Fitting a minibinder to a tail fiber assembly protein

The site on this tail fiber assembly protein from Enterobacterales posed a mixed chemical problem. Its strands and loops offered backbone groups able to form hydrogen bonds, alongside both nonpolar and charged side chains. A 63-residue minibinder met this surface with its N-terminal loop and first helix.

Target sequence: MMFKFSDNAQTIRVFNFLADTKEFIGAGDAYIPANTGLPACCTEIEGPQPEKGCVICFDPDKQAWFQIENHRGEVVYDKATAHERVIELLGPLPDGYTYVKPIGDYVKWDGEKWVSDIEAENEALISQARAKKAQLTRDADSIINTLTDAIELGMATESEKNKLIEWKKYRIQLSRIDCTIPADICWPAISAE

Starting binder: SKRKRYERKYRLKIIHQLLKIYLQNYFGKKMDKADGEDIEEIVEEYEEMMKLAEEIYRELLKQ

A model of the two together, with the target as the first chain:
Amino acid sequence: MMFKFSDNAQTIRVFNFLADTKEFIGAGDAYIPANTGLPACCTEIEGPQPEKGCVICFDPDKQAWFQIENHRGEVVYDKATAHERVIELLGPLPDGYTYVKPIGDYVKWDGEKWVSDIEAENEALISQARAKKAQLTRDADSIINTLTDAIELGMATESEKNKLIEWKKYRIQLSRIDCTIPADICWPAISAE
Amino acid sequence: SKRKRYERKYRLKIIHQLLKIYLQNYFGKKMDKADGEDIEEIVEEYEEMMKLAEEIYRELLKQ
């Protein structure tokens, strides 16, 4: 039913909605001066009770309320990236999300569930092994260079001469590590004493 | 939690709009009943209350 203008001021019961989403937020009174229309963001039309899992929103063009799914605040996971996200918009759950929480760092969605991404996991382990080997080799190079300088300048102790031999052996052991099979790596150890 | 933070923002948005609706109704009736000399004071009070409602809402959202 359309609102009818009156020559007299009137107080009427209205049903209010948010300006952006048109979501129902409560009934109340509206004071309407003579020969004035309804205030913004309200209607005289009472909406139905929301269905389970829904809210009601007003369609100004149809002058009617409609049900819309409300998943706002629900935690979901992007099927492509496994990233967590909180739903912010009204409406059906968008495609590409699941409620199932991924377990582990290297997972992929197989169309039904999270499964291990064995290839990505192995590649990450190889990369980690290569980074560790490079770091330990740089550390060994620095120490070997210092000890070598001490020997060349006649400043080395007998302990430092022996340490140089041990550090050179350590560097050779590092150079022989095969990072392509990370699970099999036996990292050499050395004391900096 | 993320859910609680979103629920808080949603409730604040609703309260803010309902408060503005209440203020518009209250001052609308007050202005219609007023004789001309008081209208300027009522309008000033209305504008102050609307500004305060907006400031409170913005401040609460920062928390």

All structures and binding effects here were computed, not measured. Each round mutated the parent, meaning the best design up to that point. Mutations always refer to the binder.

Round 1. Asp35Gly was predicted to be binding-neutral. Neither aspartate nor glycine made steady contact with the target from this loop position, so removing the carboxylate probably cost the interface little. The starting design remained the parent.

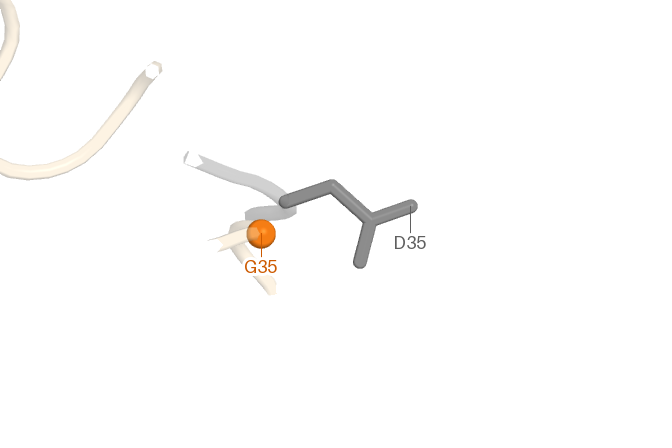
Asp35Gly, with the old side chain in gray and the new residue in orange; target residues, blue in other close-ups, were too distant to draw. These views use one predicted model apiece and draw its polar contacts as dashes; the text counts only contacts that most of the models share.

Round 2. The computed effect of Asn25Val on binding, judged against the parent, was neutral. From the helix, asparagine had hydrogen-bonded to the backbone of target Asp29 and Tyr31, whereas valine rested against Asp29 and Ala30. Binder Arg3 also lost its bond to target Gly73, and binder Lys29 left target Tyr31. The new packing may have offset these losses. Asparagine stayed.

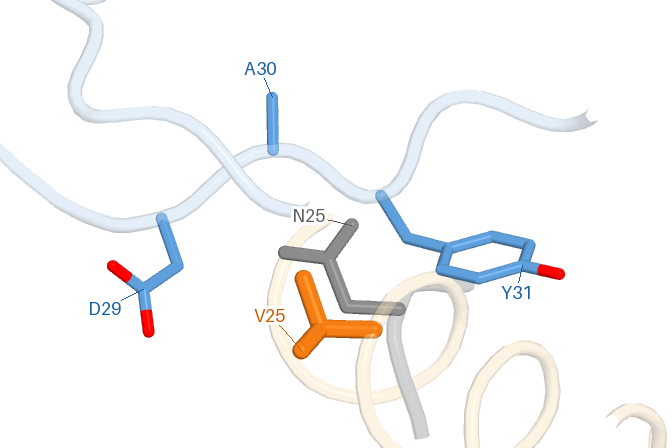
Asn25Val beside target Asp29, Ala30 and Tyr31.

Round 3. The Tyr6Leu/Tyr10Leu/Gln17Tyr/Leu18Pro variant seemed, in the prediction, to bind far less strongly than the parent, and was dropped. It could not be placed reliably on the target. The original helix residues had touched target Val86, Glu88, Arg72, Leu18 and Ile25, and hydrogen-bonded to Glu23 and the Phe17 backbone. Proline lacks the amide hydrogen that a helix needs, making it a plausible culprit, but no mutation was isolated.

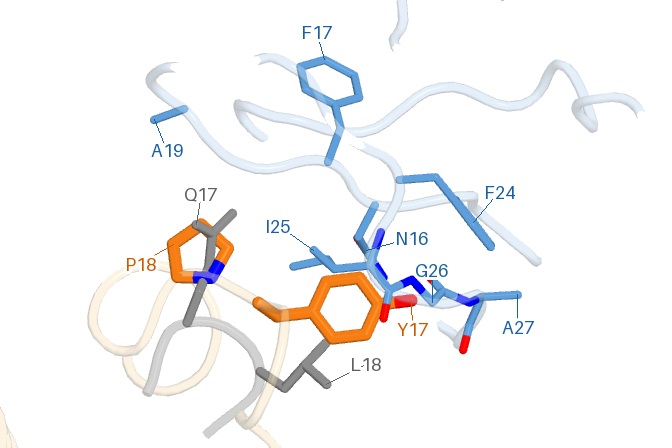
Gln17Tyr and Leu18Pro laid onto the parent's pose, near target Asn16, Phe17 and Ile25.

Round 4. Tyr10Gln against the parent was a tie in predicted binding. Glutamine preserved this helix position's hydrogen bond to target Glu23 but gave up the ring's packing against Glu23 and Arg72, while binder Tyr6 lost contact with target Glu88. The ring at position 10 therefore appeared dispensable, though the parent was kept.

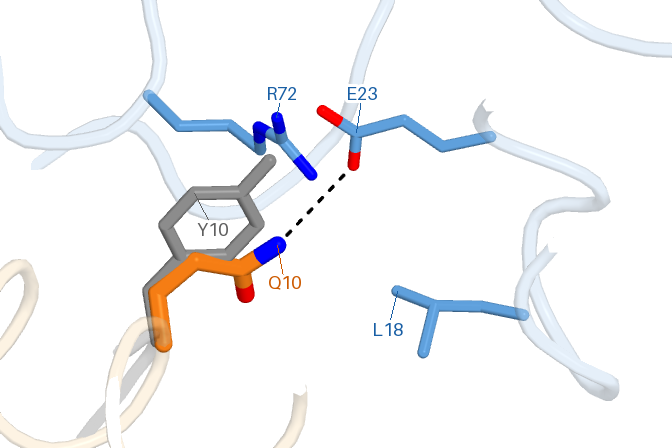
Tyr10Gln with target Leu18, Glu23 and Arg72.

Round 5. Arg3Lys/Tyr6Arg/Gln17Val/Leu18Ile was a large loss for modelled binding and was discarded. In the parent, positions 3 and 6 had met target Gly73, Glu74, Val86 and Glu88, while positions 17 and 18 lay against target Ile25. No trustworthy arrangement emerged for the variant. Adjacent beta-branched residues may have weakened the helix, but the individual effects could not be separated.

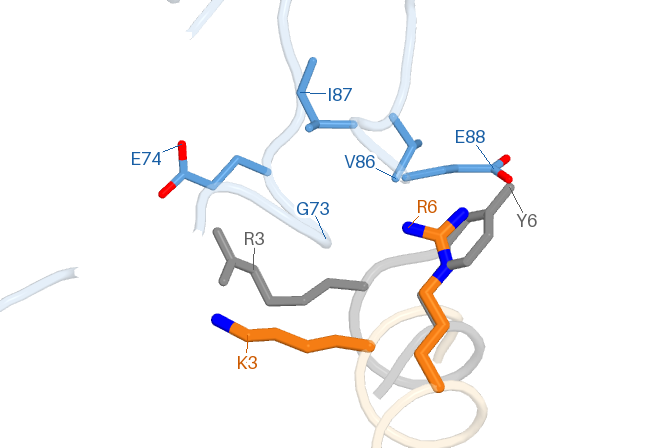
Tyr6Arg and Arg3Lys near target Gly73, Glu74, Val86 and Glu88.

Round 6. The predicted effect of Asp32Ile on binding was a reduction. This helical aspartate had both hydrogen-bonded to target Tyr31 and leaned against it. An isoleucine side chain cannot make that bond, which may explain the decline, although the variant's placement was too uncertain to show its contacts. Aspartate was retained.

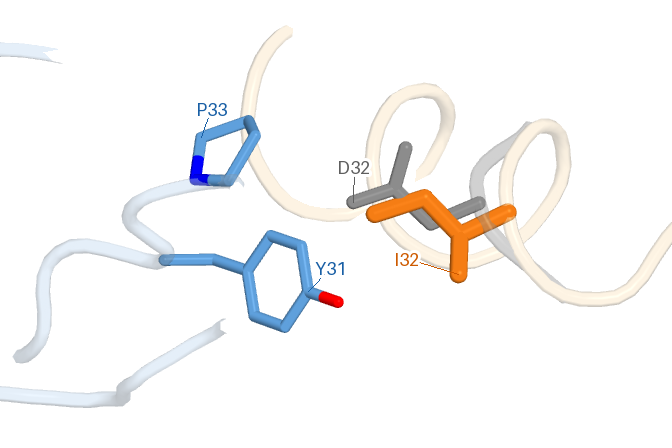
Asp32Ile next to target Tyr31 and Pro33.

Round 7. The Arg3Asn variant was expected to bind more strongly than the parent, and it became the new parent. Arginine had bonded to the backbone of target Gly73 and lain against Gly73 and Glu74. Asparagine instead paired its own backbone with that of Gly73 and touched target Val86. Binder Ser1 gained a similar pairing with target Val75. Binder Lys2 traded its salt bridge to target Glu84 and its Val86 contact for a bond to the Arg72 backbone and packing against Gly73. The smaller side chain plausibly let the whole loop settle along the target strand.

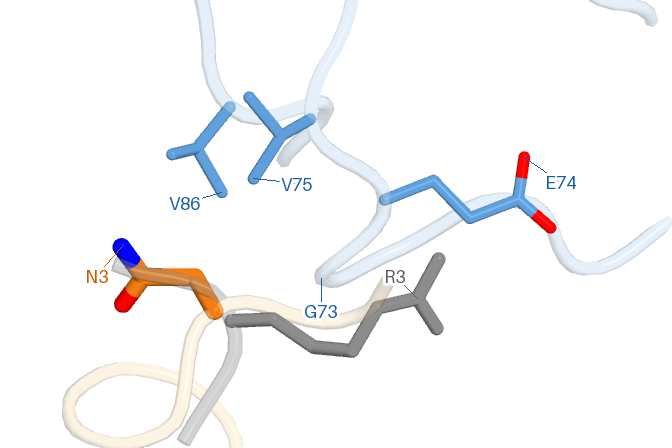
Arg3Asn with target Gly73, Glu74, Val75 and Val86.

Round 8. Ser1Asn/Tyr6Leu/Gln17Leu/Asn25Met against the parent left the predicted binding advantage with the parent, by a wide margin. The variant had no dependable bound geometry and was set aside. Leucine and methionine could not reproduce the side-chain bonds from binder Gln17 and Asn25 to the target backbone, and position 6 lost the ring that had met target Arg72, Gly73 and Val86. Any of the mutations could have contributed.

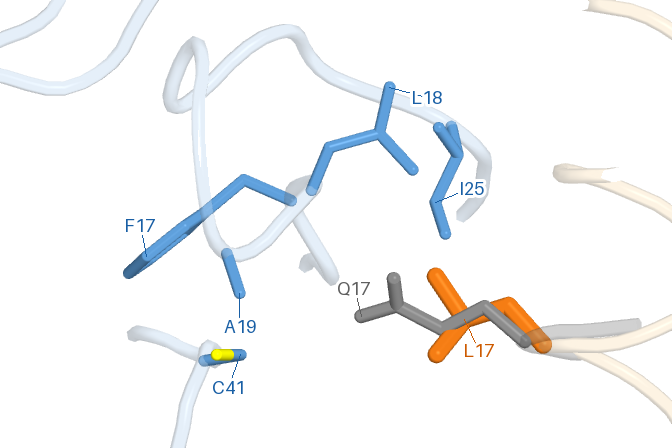
Gln17Leu laid onto the parent's pose, near target Phe17, Leu18 and Ile25.

Round 9. Gln17Glu was a predicted gain for binding and was carried forward. Glutamate still touched target Leu18 but lost glutamine's bond to the Phe17 backbone and its contact with Ile25. About a helical turn away, binder Ile14 gained packing against target Leu18. That may have helped, but the contacts did not fully explain the gain.

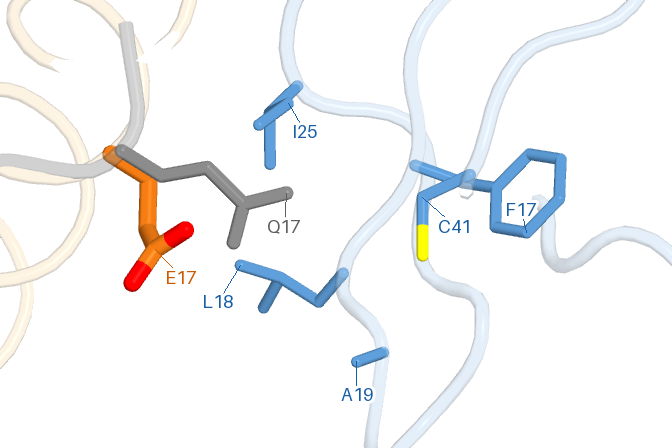
Gln17Glu among target Phe17, Leu18, Ala19 and Ile25.

Round 10. The modelled effect of Ile14Val on binding was neutral, and the parent stood. Valine, one carbon smaller, still reached target Ile25 but no longer Leu18. This suggested that the Leu18 contact gained in the previous round was worth little by itself.

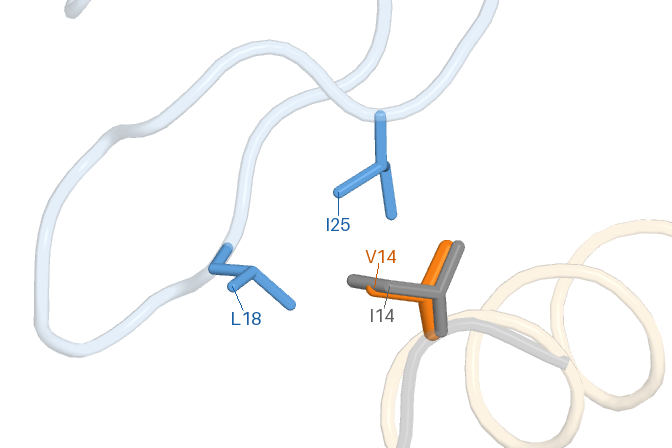
Ile14Val facing target Leu18 and Ile25.

Round 11. The Lys2Ala variant was computed to bind far less strongly than the parent and was rejected. Lysine had bonded to the backbone of target Arg72 and lain along Gly73 and Glu74, whereas alanine touched Val86. Binder Ser1 and Asn3 both lost their backbone pairing with the target, and a new bond from binder Tyr6 to target Arg72 did not compensate. Lysine thus appeared to hold its neighbours in register.

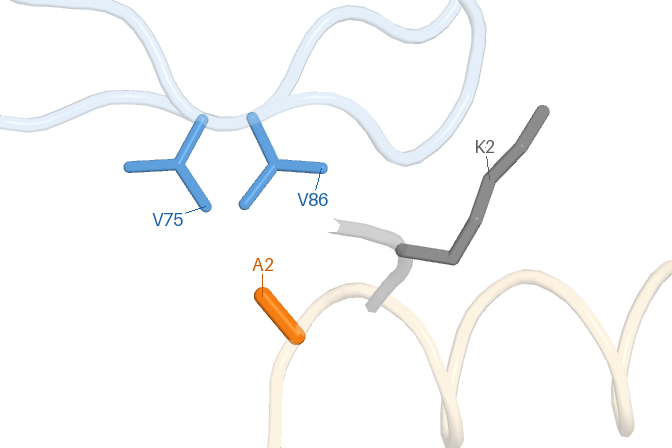
Lys2Ala near target Val75 and Val86, with the parent laid onto the variant's pose.

Round 12. Tyr6Phe/Tyr10Gln/Ile14Val/Gly28Val against the parent gave the predicted binding advantage to the variant, which became the parent. Phe6 kept tyrosine's contacts with target Arg72, Gly73, Val86 and Glu88. Gln10 lost target Glu23 and only grazed Arg72, while Val14 kept target Ile25 but not Leu18. Val28 reached target Pro33, where glycine had made no steady contact. Since the mutations at 10 and 14 had each been neutral alone, the added nonpolar contact or the removed hydroxyl at position 6 may have helped, but neither was tested separately.

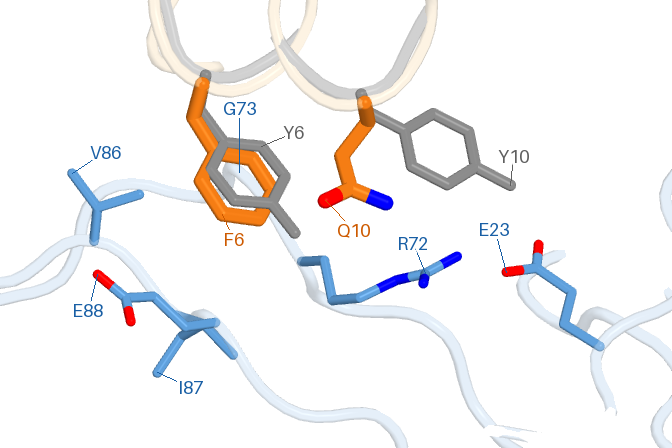
Tyr6Phe and Tyr10Gln with target Glu23, Arg72, Gly73, Val86 and Glu88.

Round 13. Phe6Pro/Leu18Val/Ile21Leu/Lys29Tyr was a heavy loss for predicted binding and was not adopted. Besides the Phe6 patch, these helix positions had covered target Ile25, Asn16 and Tyr31. The variant's contacts could not be assigned with confidence. Proline both removed an aromatic ring and may have distorted the helix, though its share of the loss remained unknown.

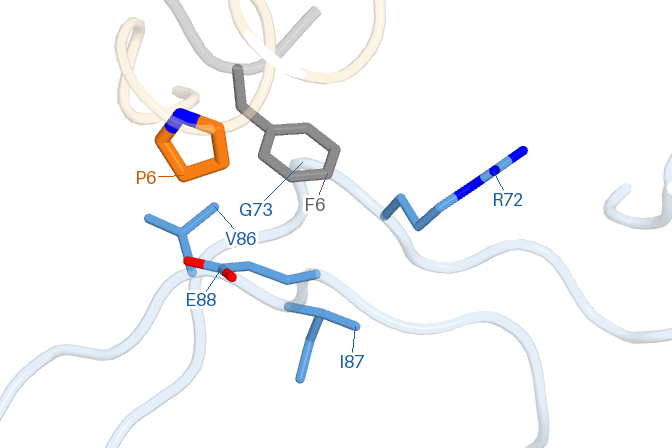
Phe6Pro near target Arg72, Gly73, Val86 and Glu88.

Round 14. The expected effect of Lys33Leu on binding was neutral, so lysine stayed. Both side chains only brushed target Tyr31. This helix position probably lay too near the rim for a hydrophobic residue to bury useful surface.

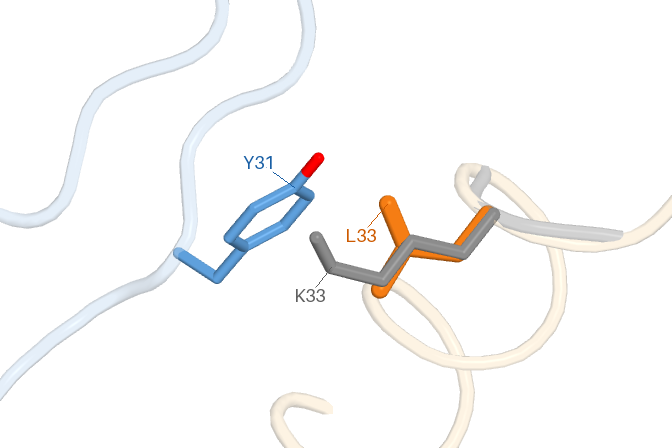
Lys33Leu beside target Tyr31.

Round 15. The Ser1Trp variant was predicted to bind about as strongly as the parent, which was retained. Tryptophan preserved the backbone pairing with target Val75 and added contact with Tyr99. The position seemed to work mainly through its backbone, with little reward for a large ring at the chain's end.

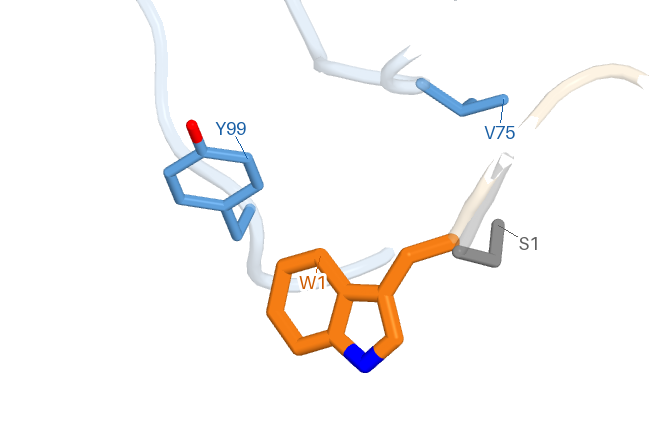
Ser1Trp with target Val75 and Tyr99.

Round 16. Glu17Asp against the parent gave the parent a large advantage in computed binding, and glutamate stayed. Both acids touched target Leu18, so the contacts did not explain the gap. Aspartate is shorter and less favorable in helices than glutamate or glutamine, and either property might have mattered.

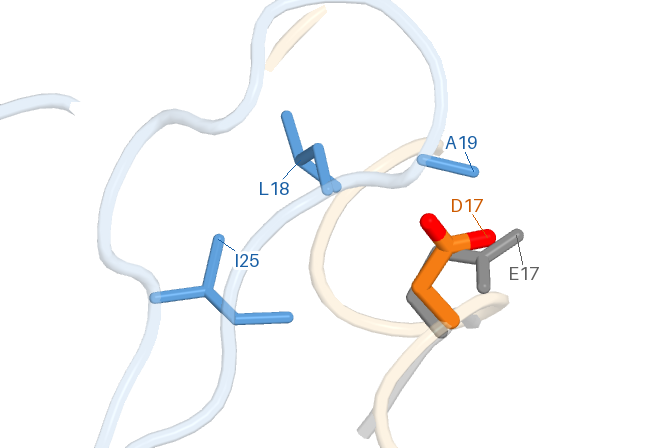
Glu17Asp near target Leu18, Ala19 and Ile25.

Round 17. Asn3Gln/Phe6Trp/Glu17Gln/Asp32Ala was a major predicted loss for binding, leaving the parent in place. Binder positions 1 to 3 lost their bonds to the backbone of target Val75, Arg72 and Gly73, and Trp6 lacked phenylalanine's contact with target Val86. Ala32 still touched target Tyr31 but lost the hydrogen bond and the Pro33 contact. Bonds from Gln17 to the backbone of target Phe17 and Ala19 did not rescue the variant. The loosened loop echoed round 11, although no single mutation could be blamed.

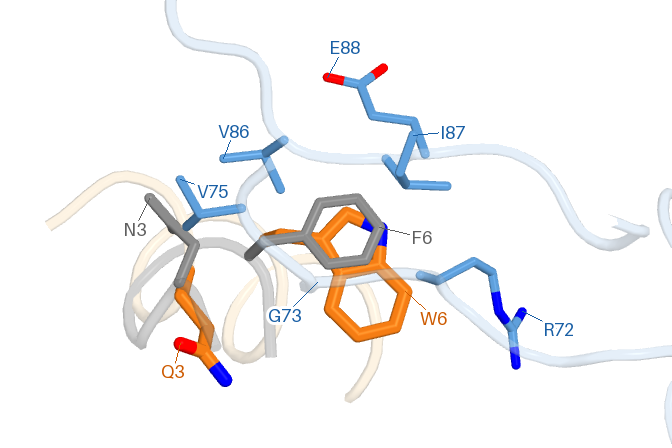
Phe6Trp and Asn3Gln among target Arg72, Gly73, Val75, Val86 and Glu88.

Round 18. The modelled effect of Leu18Ile/Ile21Ser/Asn25His/Val28Met on binding was a steep reduction, and the parent was kept. Ile18 and Ser21 scarcely reached target Ile25 and Asn16, respectively, and binder Phe6 lost target Val86. His25 kept the bond to the target Tyr31 backbone and packed more broadly, while Met28 still met target Pro33. Looser packing in the middle of the helix was a plausible, unproven cause.

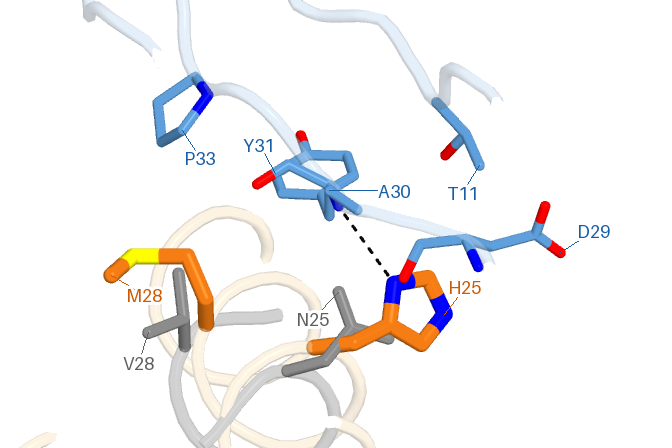
Asn25His and Val28Met with target Asp29, Ala30, Tyr31 and Pro33.

The best design overall came from round 12 and carried Arg3Asn/Tyr6Phe/Tyr10Gln/Ile14Val/Gln17Glu/Gly28Val. It was predicted to bind far better than the starting binder, with a confidently modelled interface.

Final binder: SKNKRFERKQRLKVIHELLKIYLQNYFVKKMDKADGEDIEEIVEEYEEMMKLAEEIYRELLKQ

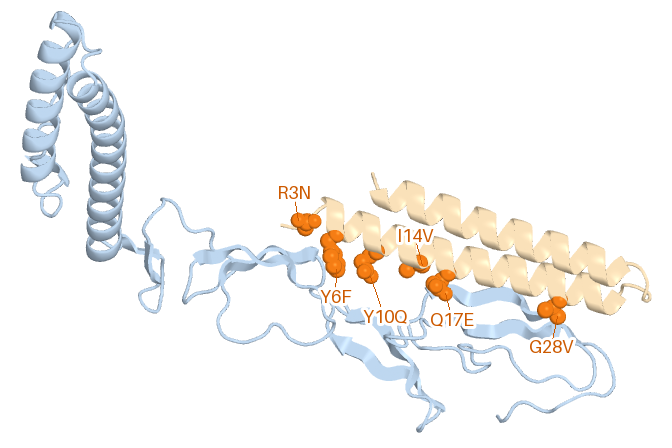
The final complex, with the target in pale blue, the binder in pale orange and side chains that differ from the start as orange spheres.

For this target, the predictions favored an N-terminal loop hydrogen-bonded to the backbone of target Arg72, Gly73 and Val75, with lysine at binder position 2 and asparagine at 3. Along the helix, they favored glutamate at 17 against target Leu18 and a hydrogen-bonding aspartate at 32 against target Tyr31. The preferred design also had Phe6 over target Arg72 and Val86, Lys13 in a salt bridge with target Asp20, and Asn25 and Lys29 at target Tyr31. Its aliphatic side chains at 14, 18, 21 and 28 covered target Ile25, Asn16 and Pro33, though most of these features were not tested alone. Positions 1, 10, 14, 25, 33 and 35 tolerated the single mutations tried. The predictions argued against alanine at 2, aspartate at 17 and isoleucine at 32 and, less certainly, against proline in the helix or reduced packing along its middle.